# Nanobody mutations at a helical surface of an anti-sigma factor antagonist

An arginine projects from a helix of the target, a Pseudonocardiaceae anti-sigma factor antagonist, placing a positive charge beside a patch of leucine, valine and isoleucine side chains.

Target sequence: MDFRGCTPYEEHPMSTDVFHDEELVSVDVSREADVVVVRVTGELDMSTLEPVERAVWQELAADPRGLVVDMRDVTFCGSTGLRLLVQARQRATSTRAGFRVVTAMNPTVSRVLEISGLDTVFEQCESVSDAVRELTAAA

Starting nanobody sequence: QVQLQESGGGLVQAGGSLRLSCAASGNTDDLEYMGWYRQAPGKEREFVAAIIEGLPPKYADSVKGRFTISRDNAKNTVYLQMNSLKPEDTAVYYCASGFGAYWGQGTQVTVSS

This is the structural model for those sequences.
């Protein structure tokens, strides 16, 4: 299994009125106990990276207590998605923010992390509530 | 966009050493992750080691303490120093960059007992 995606999926013109990343990726940002949660649903690759990347960088720029990237509903993660995760972790670490990835129940993400040797780079969690608890603990 | 060329493979007796090289050319932005994988006959390709900008090197458990990955940024070349080689290390070794977006042609390593 190579890290390159099997996409490109479609020729979707970049039109302001009809271009919808919802077919391929959806991003939701929420906050719990001063921890920011960025939830990604769908495909994460070169063609869908921009809205995810924007959300992650915007939230990290606000110096949160921690960042959780919730990937439970990710259906594909290509090399550019892995690059974003590594870069986000390094940025969070540089500002002393905690970083967690929620991967439980999603072997698609867990397998890609294992194959790339990144499975030990991230603290992986089964749920958002576990991730937030770990990031807010006095440990 | 990235071309990878492995070299340094060969036949070696168990307990011996080899040093693999992977010369990279092309877009240097895709070289933040450089890694080694291997594939033995009849088996799936498996991770061996990776060097990631800003992080310590990562190794598969089966090679920790025996293999060392290193990088010469001036030459855009990554190395795999393989010591205390075992027959089970016999495989085609592949260089990869861009978190698996680009792959070399591979170099054969054969360890005889």
């Amino acid at each position: 299994m190579d890290f390159r995606g099997c996409t490109p999926y479609e020729e979707h013109p970049m039109s302001t009125d009809v271009f919808h990343d919802e077919e391929l990726v959806s991003v939701d940002v929420s906050r719990e106990a001063d921890v920011v949660v960025v939830r990604v649903t769908g495909e994460l690759d070169m063609s869908t990276l921009e809205p995810v990347e924007r959300a992650v960088w915007q939230e990290l720029a606000a110096d949160p207590r921690g960042l959780v990237v919730d990937m439970r509903d990710v259906t594909f993660c290509g090399s550019t998605g892995l690059r974003l995760l590594v870069q986000a972790r390094q940025r969070a670490t540089s500002t002393r923010a905690g970083f967690r990835v929620v991967t439980a129940m999603n072997p698609t993400v867990s397998r890609v992390l294992e194959i790339s040797g990144l499975d030990t780079v991230f603290e992986q969690c089964e749920s958002v509530s576990d991730a937030v608890r770990e990031l807010t603990a006095a440990a | 966009q990235v071309q990878l060329q492995e070299s340094g493979g060969g036949l070696v007796q168990a307990g011996g050493s080899l040093r693999l090289s992977c010369a990279a050319s092309g877009n240097t932005d895709d070289l933040e992750y450089m890694g080694w994988y291997r594939q033995a006959p009849g088996k799936e390709r498996e991770f061996v080691a990776a060097i990631i900008e800003g992080l310590p090197p990562k190794y598969a458990d089966s090679v920790k303490g025996r293999f060392t990955i290193s990088r010469d940024n001036a030459k855009n070349t990554v190395y795999l120093q393989m010591n205390s080689l075992k027959p089970e290390d016999t495989a085609v070794y592949y260089c990869a960059s861009g978190f698996g977006a680009y792959w070399g042609q591979g170099t054969q390593v054969t360890v005889s007992s």

All structures and binding effects described here are computed, and none is an experimental observation. Numbering is sequential along each chain and follows no antibody scheme. Mutations are always in the nanobody, and each design is built from and compared with the template, the best design so far.

In the starting model, CDR1 forms salt bridges with target Arg83, CDR2 meets target Gln90 and Val121, and CDR3 reaches target Leu82, Val86 and Leu118. Framework residues Tyr37 and Phe47 lie along target Ile115 to Gly117.

## 1. Leu55Tyr, Gly100Leu, Ala101Glu

Leu55 in CDR2 rests on target Val121; in CDR3, Gly100 has no stable partner and Ala101 grazes target Ser79. With tyrosine, leucine and glutamate in their places, predicted affinity increases, and this design becomes the template.

Tyr55 hydrogen-bonds to the backbone of target Val86 and lies against Val86, Arg89, Gln90 and Val121. Leu100 covers target Ile115 and Ser116, while Glu101 hydrogen-bonds to target Ser79. Broader coverage probably helps, although no mutation can be credited alone.

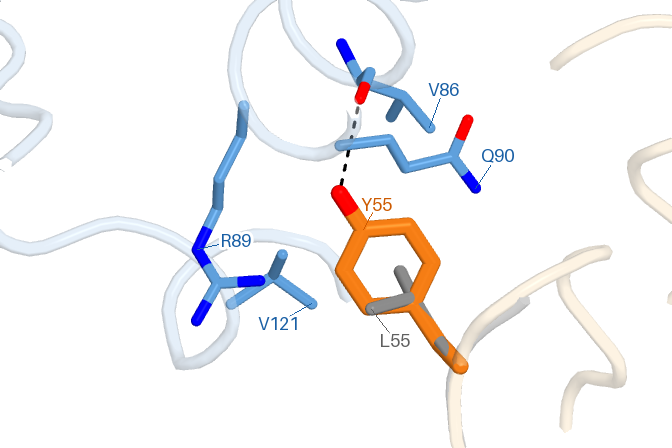
Leu55Tyr (old side chain gray, new orange) with target Val86, Arg89, Gln90 and Val121 (blue). These views use one predicted model apiece and draw its polar contacts as dashes; only those that persist from model to model count as bonds in the text.

## 2. Asp30Glu, Gly54Lys

Asp30, salt-bridged to target Arg83, is lengthened, and Gly54, at the edge of target Gln90, becomes lysine. The calculation disfavors the pair.

Glu30 retains the bridge, Lys54 remains peripheral, and nanobody Lys58 gains a salt bridge to target Asp119. These contacts do not explain the decline.

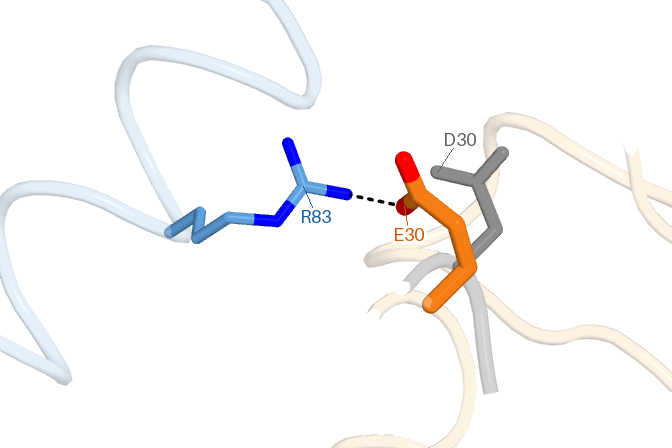
Asp30Glu beside target Arg83.

## 3. Leu100Gln, Glu101Pro

Glutamine replaces the leucine covering target Ile115 and Ser116, and proline replaces the glutamate bonded to target Ser79. Predicted affinity decreases sharply.

The nanobody can no longer be placed reliably. Glutamine may be too polar for the isoleucine surface, while proline removes a hydrogen-bonding group and may distort CDR3.

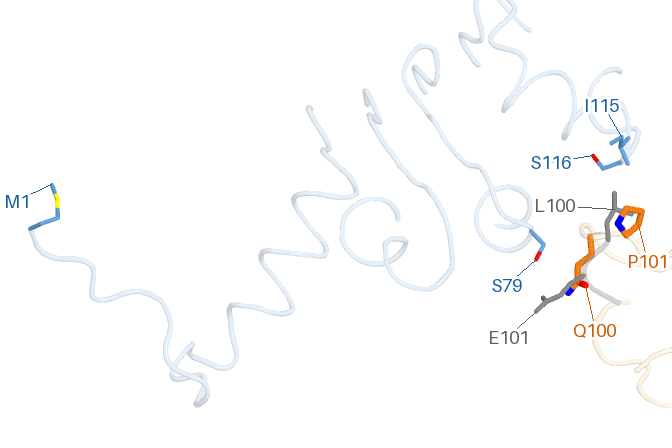
Leu100Gln and Glu101Pro with target Ser79, Ile115 and Ser116.

## 4. Tyr33Arg, Tyr55Gly, Phe99Trp

These mutations all replace aromatic residues. Tyr33 hydrogen-bonds to the backbone of target Ser116, Tyr55 lies between target Val86 and Val121, and Phe99 nestles among target Ser79, Leu82, Arg83, Val86 and Leu118. The result is a much poorer predicted binder.

Its binding mode is uncertain. Tryptophan may be too bulky here, and losing either tyrosine could also contribute.

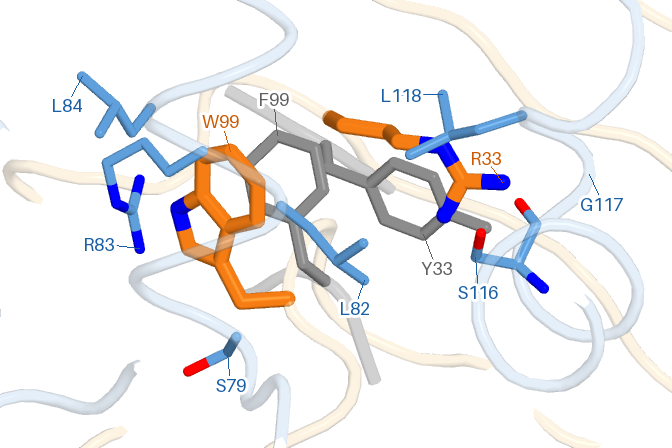
Phe99Trp and Tyr33Arg, superimposed on the template pose, with target Leu82, Arg83, Ser116 and Leu118.

## 5. Tyr55Leu, Phe99Asp

Tyr55, bonded to target Val86, reverts to leucine, and Phe99, against target Leu82 and Leu118, becomes aspartate. This design is strongly disfavored by the calculation.

No dependable complex emerges. Burying a carboxylate among hydrophobic side chains is a likely cost, even with target Arg83 nearby.

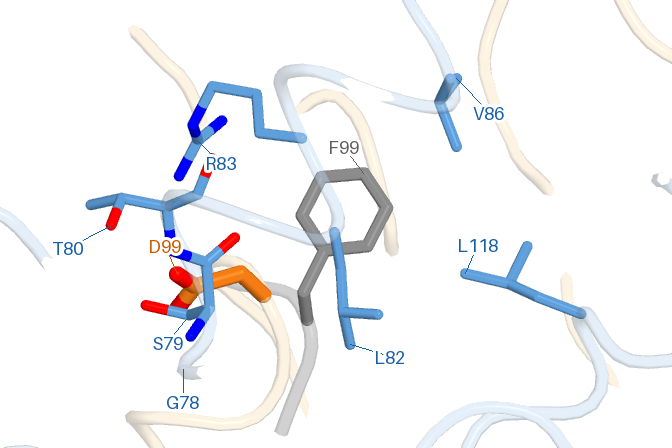
Phe99Asp, overlaid on the template pose, among target Leu82, Arg83, Val86 and Leu118.

## 6. Asp29Asn, Asp30Phe, Tyr55Lys

Asp29, which skims target Arg83, and Asp30, which pairs with it, both become neutral, while lysine replaces the tyrosine beside target Arg89. A large decrease in predicted affinity follows.

The new contacts cannot be assigned with confidence. Removing acids and adding a base plausibly suits this arginine-bearing helix poorly.

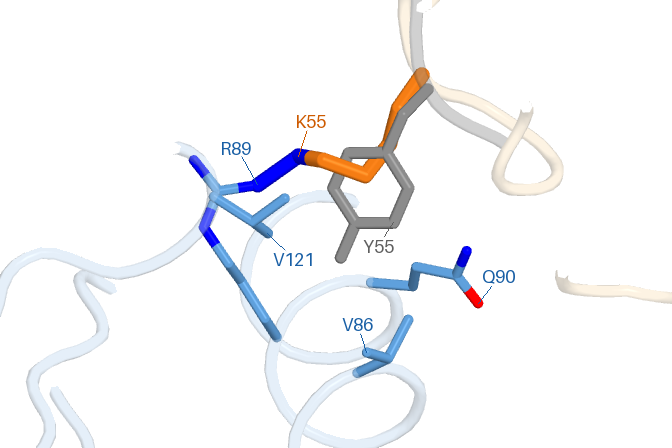
Tyr55Lys with target Val86, Arg89, Gln90 and Val121.

## 7. Asp29Ala, Phe99Val

Both side chains shrink: Asp29 at the fringe of target Arg83, and Phe99 in the hydrophobic patch. The design is a far poorer predicted binder.

Ala29 has no persistent partner, and Val99 reaches only target Leu82. Tyr33 gains contact with target Leu118, but nanobody Glu32, Glu53 and Glu101 lose their polar links to target Arg83, Gln90 and Ser79, respectively. Valine probably underfills the space left by the ring, loosening the surrounding interface.

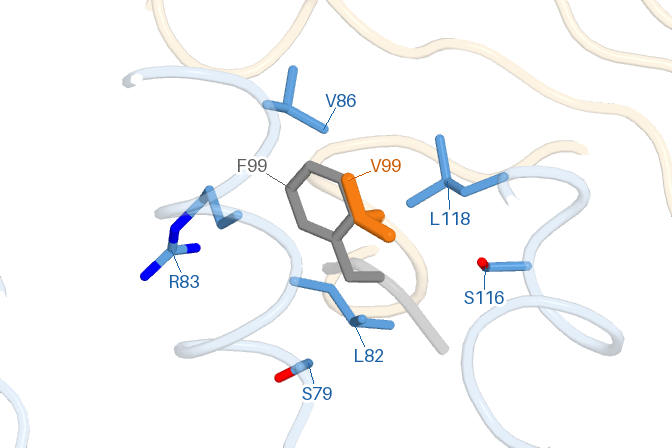
Phe99Val with target Ser79, Leu82, Arg83, Val86 and Leu118.

## 8. Asp30Trp, Tyr33Arg, Phe99Leu

In the template, still design 1, Asp30 pairs with target Arg83, Tyr33 bonds to target Ser116, and Phe99 covers target Leu82. Replacing them greatly decreases predicted affinity.

No reliable orientation is found. Leucine preserves hydrophobicity but not the flat ring, although the lost salt bridge or tyrosine could matter as much.

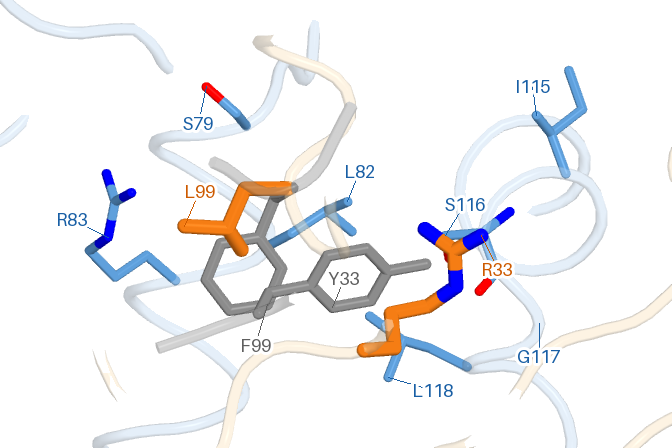
Phe99Leu and Tyr33Arg with target Leu82, Arg83, Ser116 and Leu118.

## 9. Phe99Val, Glu101Val

Valine replaces both Phe99 in the hydrophobic patch and Glu101, the partner of target Ser79. The calculation strongly disfavors this combination.

The interface is unresolved, perhaps because valine offers neither the reach of phenylalanine nor the hydrogen bonding of glutamate.

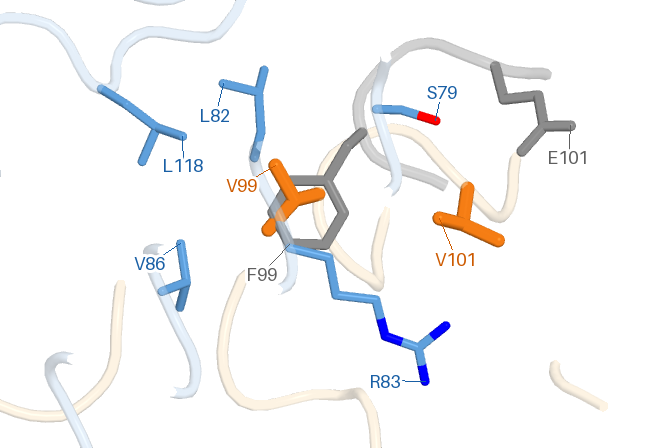
Phe99Val and Glu101Val with target Ser79, Leu82, Val86 and Leu118.

## 10. Asp30Pro, Tyr33Leu, Glu101Arg

The outgoing residues make polar contacts with target Arg83, Ser116 and Ser79, respectively. Without them, the nanobody is a much poorer predicted binder.

Its placement is uncertain. Proline and leucine side chains cannot reproduce those bonds, and arginine may be repelled by target Arg83.

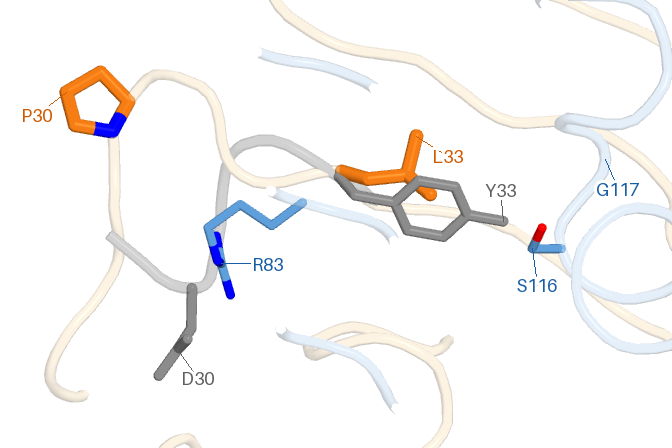
Tyr33Leu and Asp30Pro, mapped onto the template pose, with target Arg83, Ser116 and Gly117.

## 11. Asp29Leu, Tyr33Gly

Asp29, marginally in contact with target Arg83, becomes leucine, and Tyr33, resting on target Ser116, loses its side chain. Predicted affinity decreases steeply.

The model gives no trustworthy contacts. Loss of the tyrosine's packing and hydrogen bond is a plausible cause, though the lost charge at position 29 may contribute.

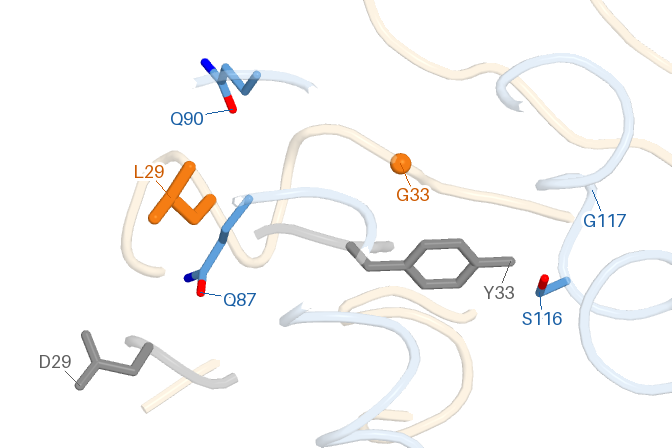
Tyr33Gly and Asp29Leu with target Gln87, Gln90, Ser116 and Gly117.

## 12. Glu32Gln, Phe99Met, Leu100Gln

Glutamines replace Glu32, salt-bridged to target Arg83, and Leu100, against target Ile115, while methionine replaces Phe99 over target Leu82. The design is heavily disfavored by the calculation.

No binding mode is well defined. Roughly preserving size may be insufficient when charge, aromatic shape and hydrophobicity change together.

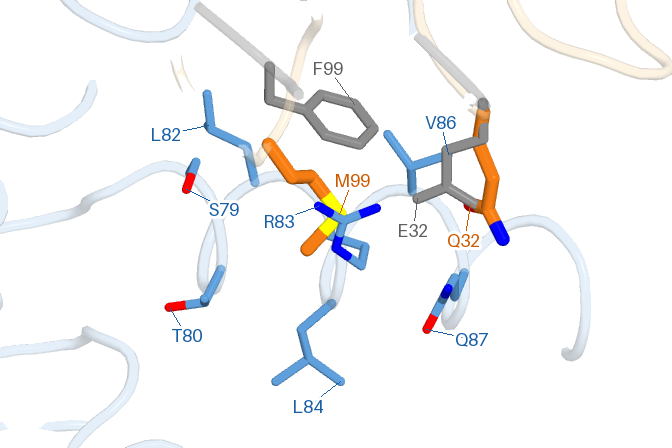
Phe99Met and Glu32Gln, superimposed on the template pose, with target Leu82, Arg83, Val86 and Gln87.

## 13. Tyr33His, Ile52Lys, Glu101Tyr

Before mutation, Tyr33 bonds to target Ser116, Ile52 leans on target Leu118, and Glu101 bonds to target Ser79. The substitutions yield a far poorer predicted binder.

The complex cannot be modelled confidently. Lysine would bring charge against a leucine, and histidine may be too short to retain the tyrosine's bond.

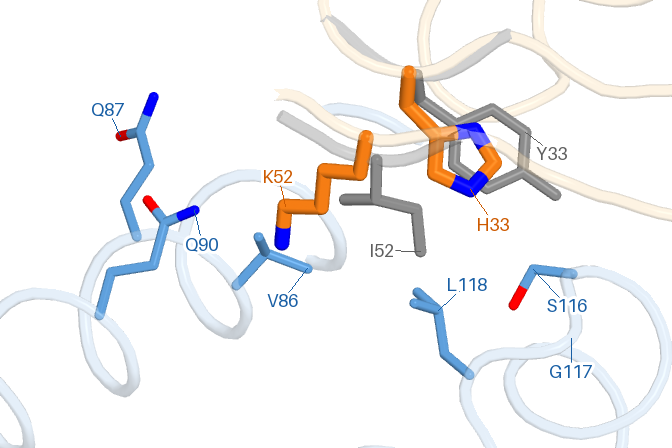
Tyr33His and Ile52Lys, overlaid on the template pose, with target Val86, Gln90, Ser116 and Leu118.

## 14. Thr28Ser, Tyr55Leu

Thr28, which has no lasting target contact, becomes serine, and Tyr55, bonded to target Val86, returns to leucine. The calculation favors this design, which replaces design 1 as the template.

Ser28 also lacks a stable partner, and Leu55 touches only target Gln90 and Val121. The backbone hydrogen bond to target Gln90 passes from nanobody Glu53 to Gly54, and Lys58 settles against target Val121. CDR2 may sit more comfortably, but the contacts do not clearly explain the gain.

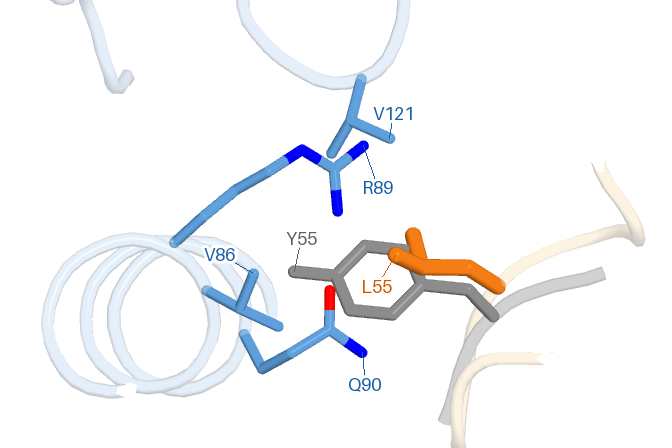
Tyr55Leu with target Val86, Arg89, Gln90 and Val121.

## 15. Glu53Thr, Leu55Tyr, Lys58Gln

These mutations fall in CDR2, where Glu53 brushes target Gln90, Leu55 meets target Gln90 and Val121, and Lys58 rests on that same valine. Predicted affinity increases, and the mutations are kept.

The Thr53 backbone takes over the bond to target Gln90 from Gly54. Tyr55 recovers its broad packing and its bond to target Val86, while Gln58 hydrogen-bonds to target Thr120 and stays against Val121. In CDR1, Tyr33 gains packing against target Ser116 as Glu32 loses packing against target Arg83. The added hydrogen bonds may explain the improvement, although their effects are not separated.

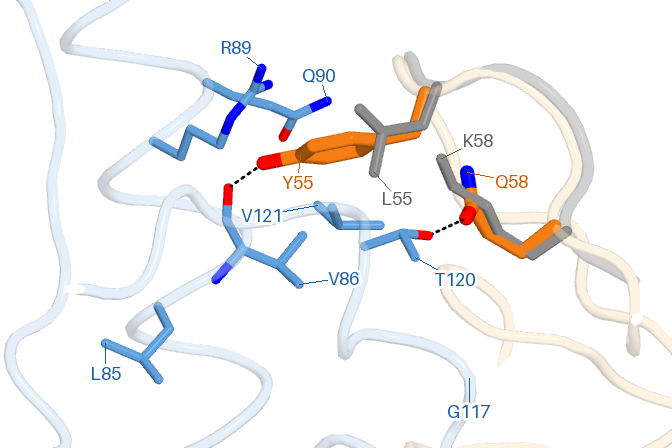
Leu55Tyr and Lys58Gln with target Val86, Arg89, Gln90, Thr120 and Val121.

## The resulting nanobody

Design 15 is the best overall and a far better predicted binder than the starting nanobody. It carries Thr28Ser, Glu53Thr, Leu55Tyr, Lys58Gln, Gly100Leu and Ala101Glu, and its interface is modelled with confidence.

Final sequence: QVQLQESGGGLVQAGGSLRLSCAASGNSDDLEYMGWYRQAPGKEREFVAAIITGYPPQYADSVKGRFTISRDNAKNTVYLQMNSLKPEDTAVYYCASGFLEYWGQGTQVTVSS

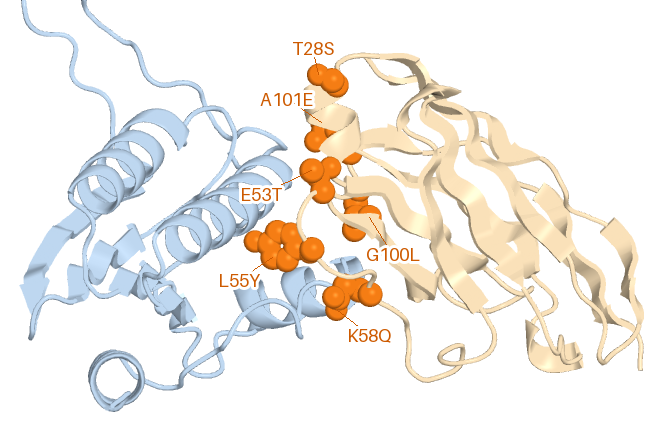
The final complex, with the target pale blue, the nanobody pale orange and side chains that differ from the start as orange spheres.

The predictions favor a hydrophobic center, with nanobody Phe99 against target Leu82, Val86 and Leu118, Ile52 on target Leu118, and Leu100 on target Ile115. Around it, they favor nanobody Tyr33 and Tyr37 bonding to the target backbone, Asp30 pairing with target Arg83, and Glu32 and Glu101 hydrogen-bonding to target Gln87 and Ser79. In CDR2, both tyrosine and leucine occur at position 55 in favored designs, and glutamine at 58 provides a polar partner for target Thr120.

Every design replacing Phe99 or Tyr33 is strongly disfavored by the calculation, though always alongside other mutations. With that limit, the predictions argue against altering these rings, placing polar or charged groups on the hydrophobic patch, and removing acids near target Arg83.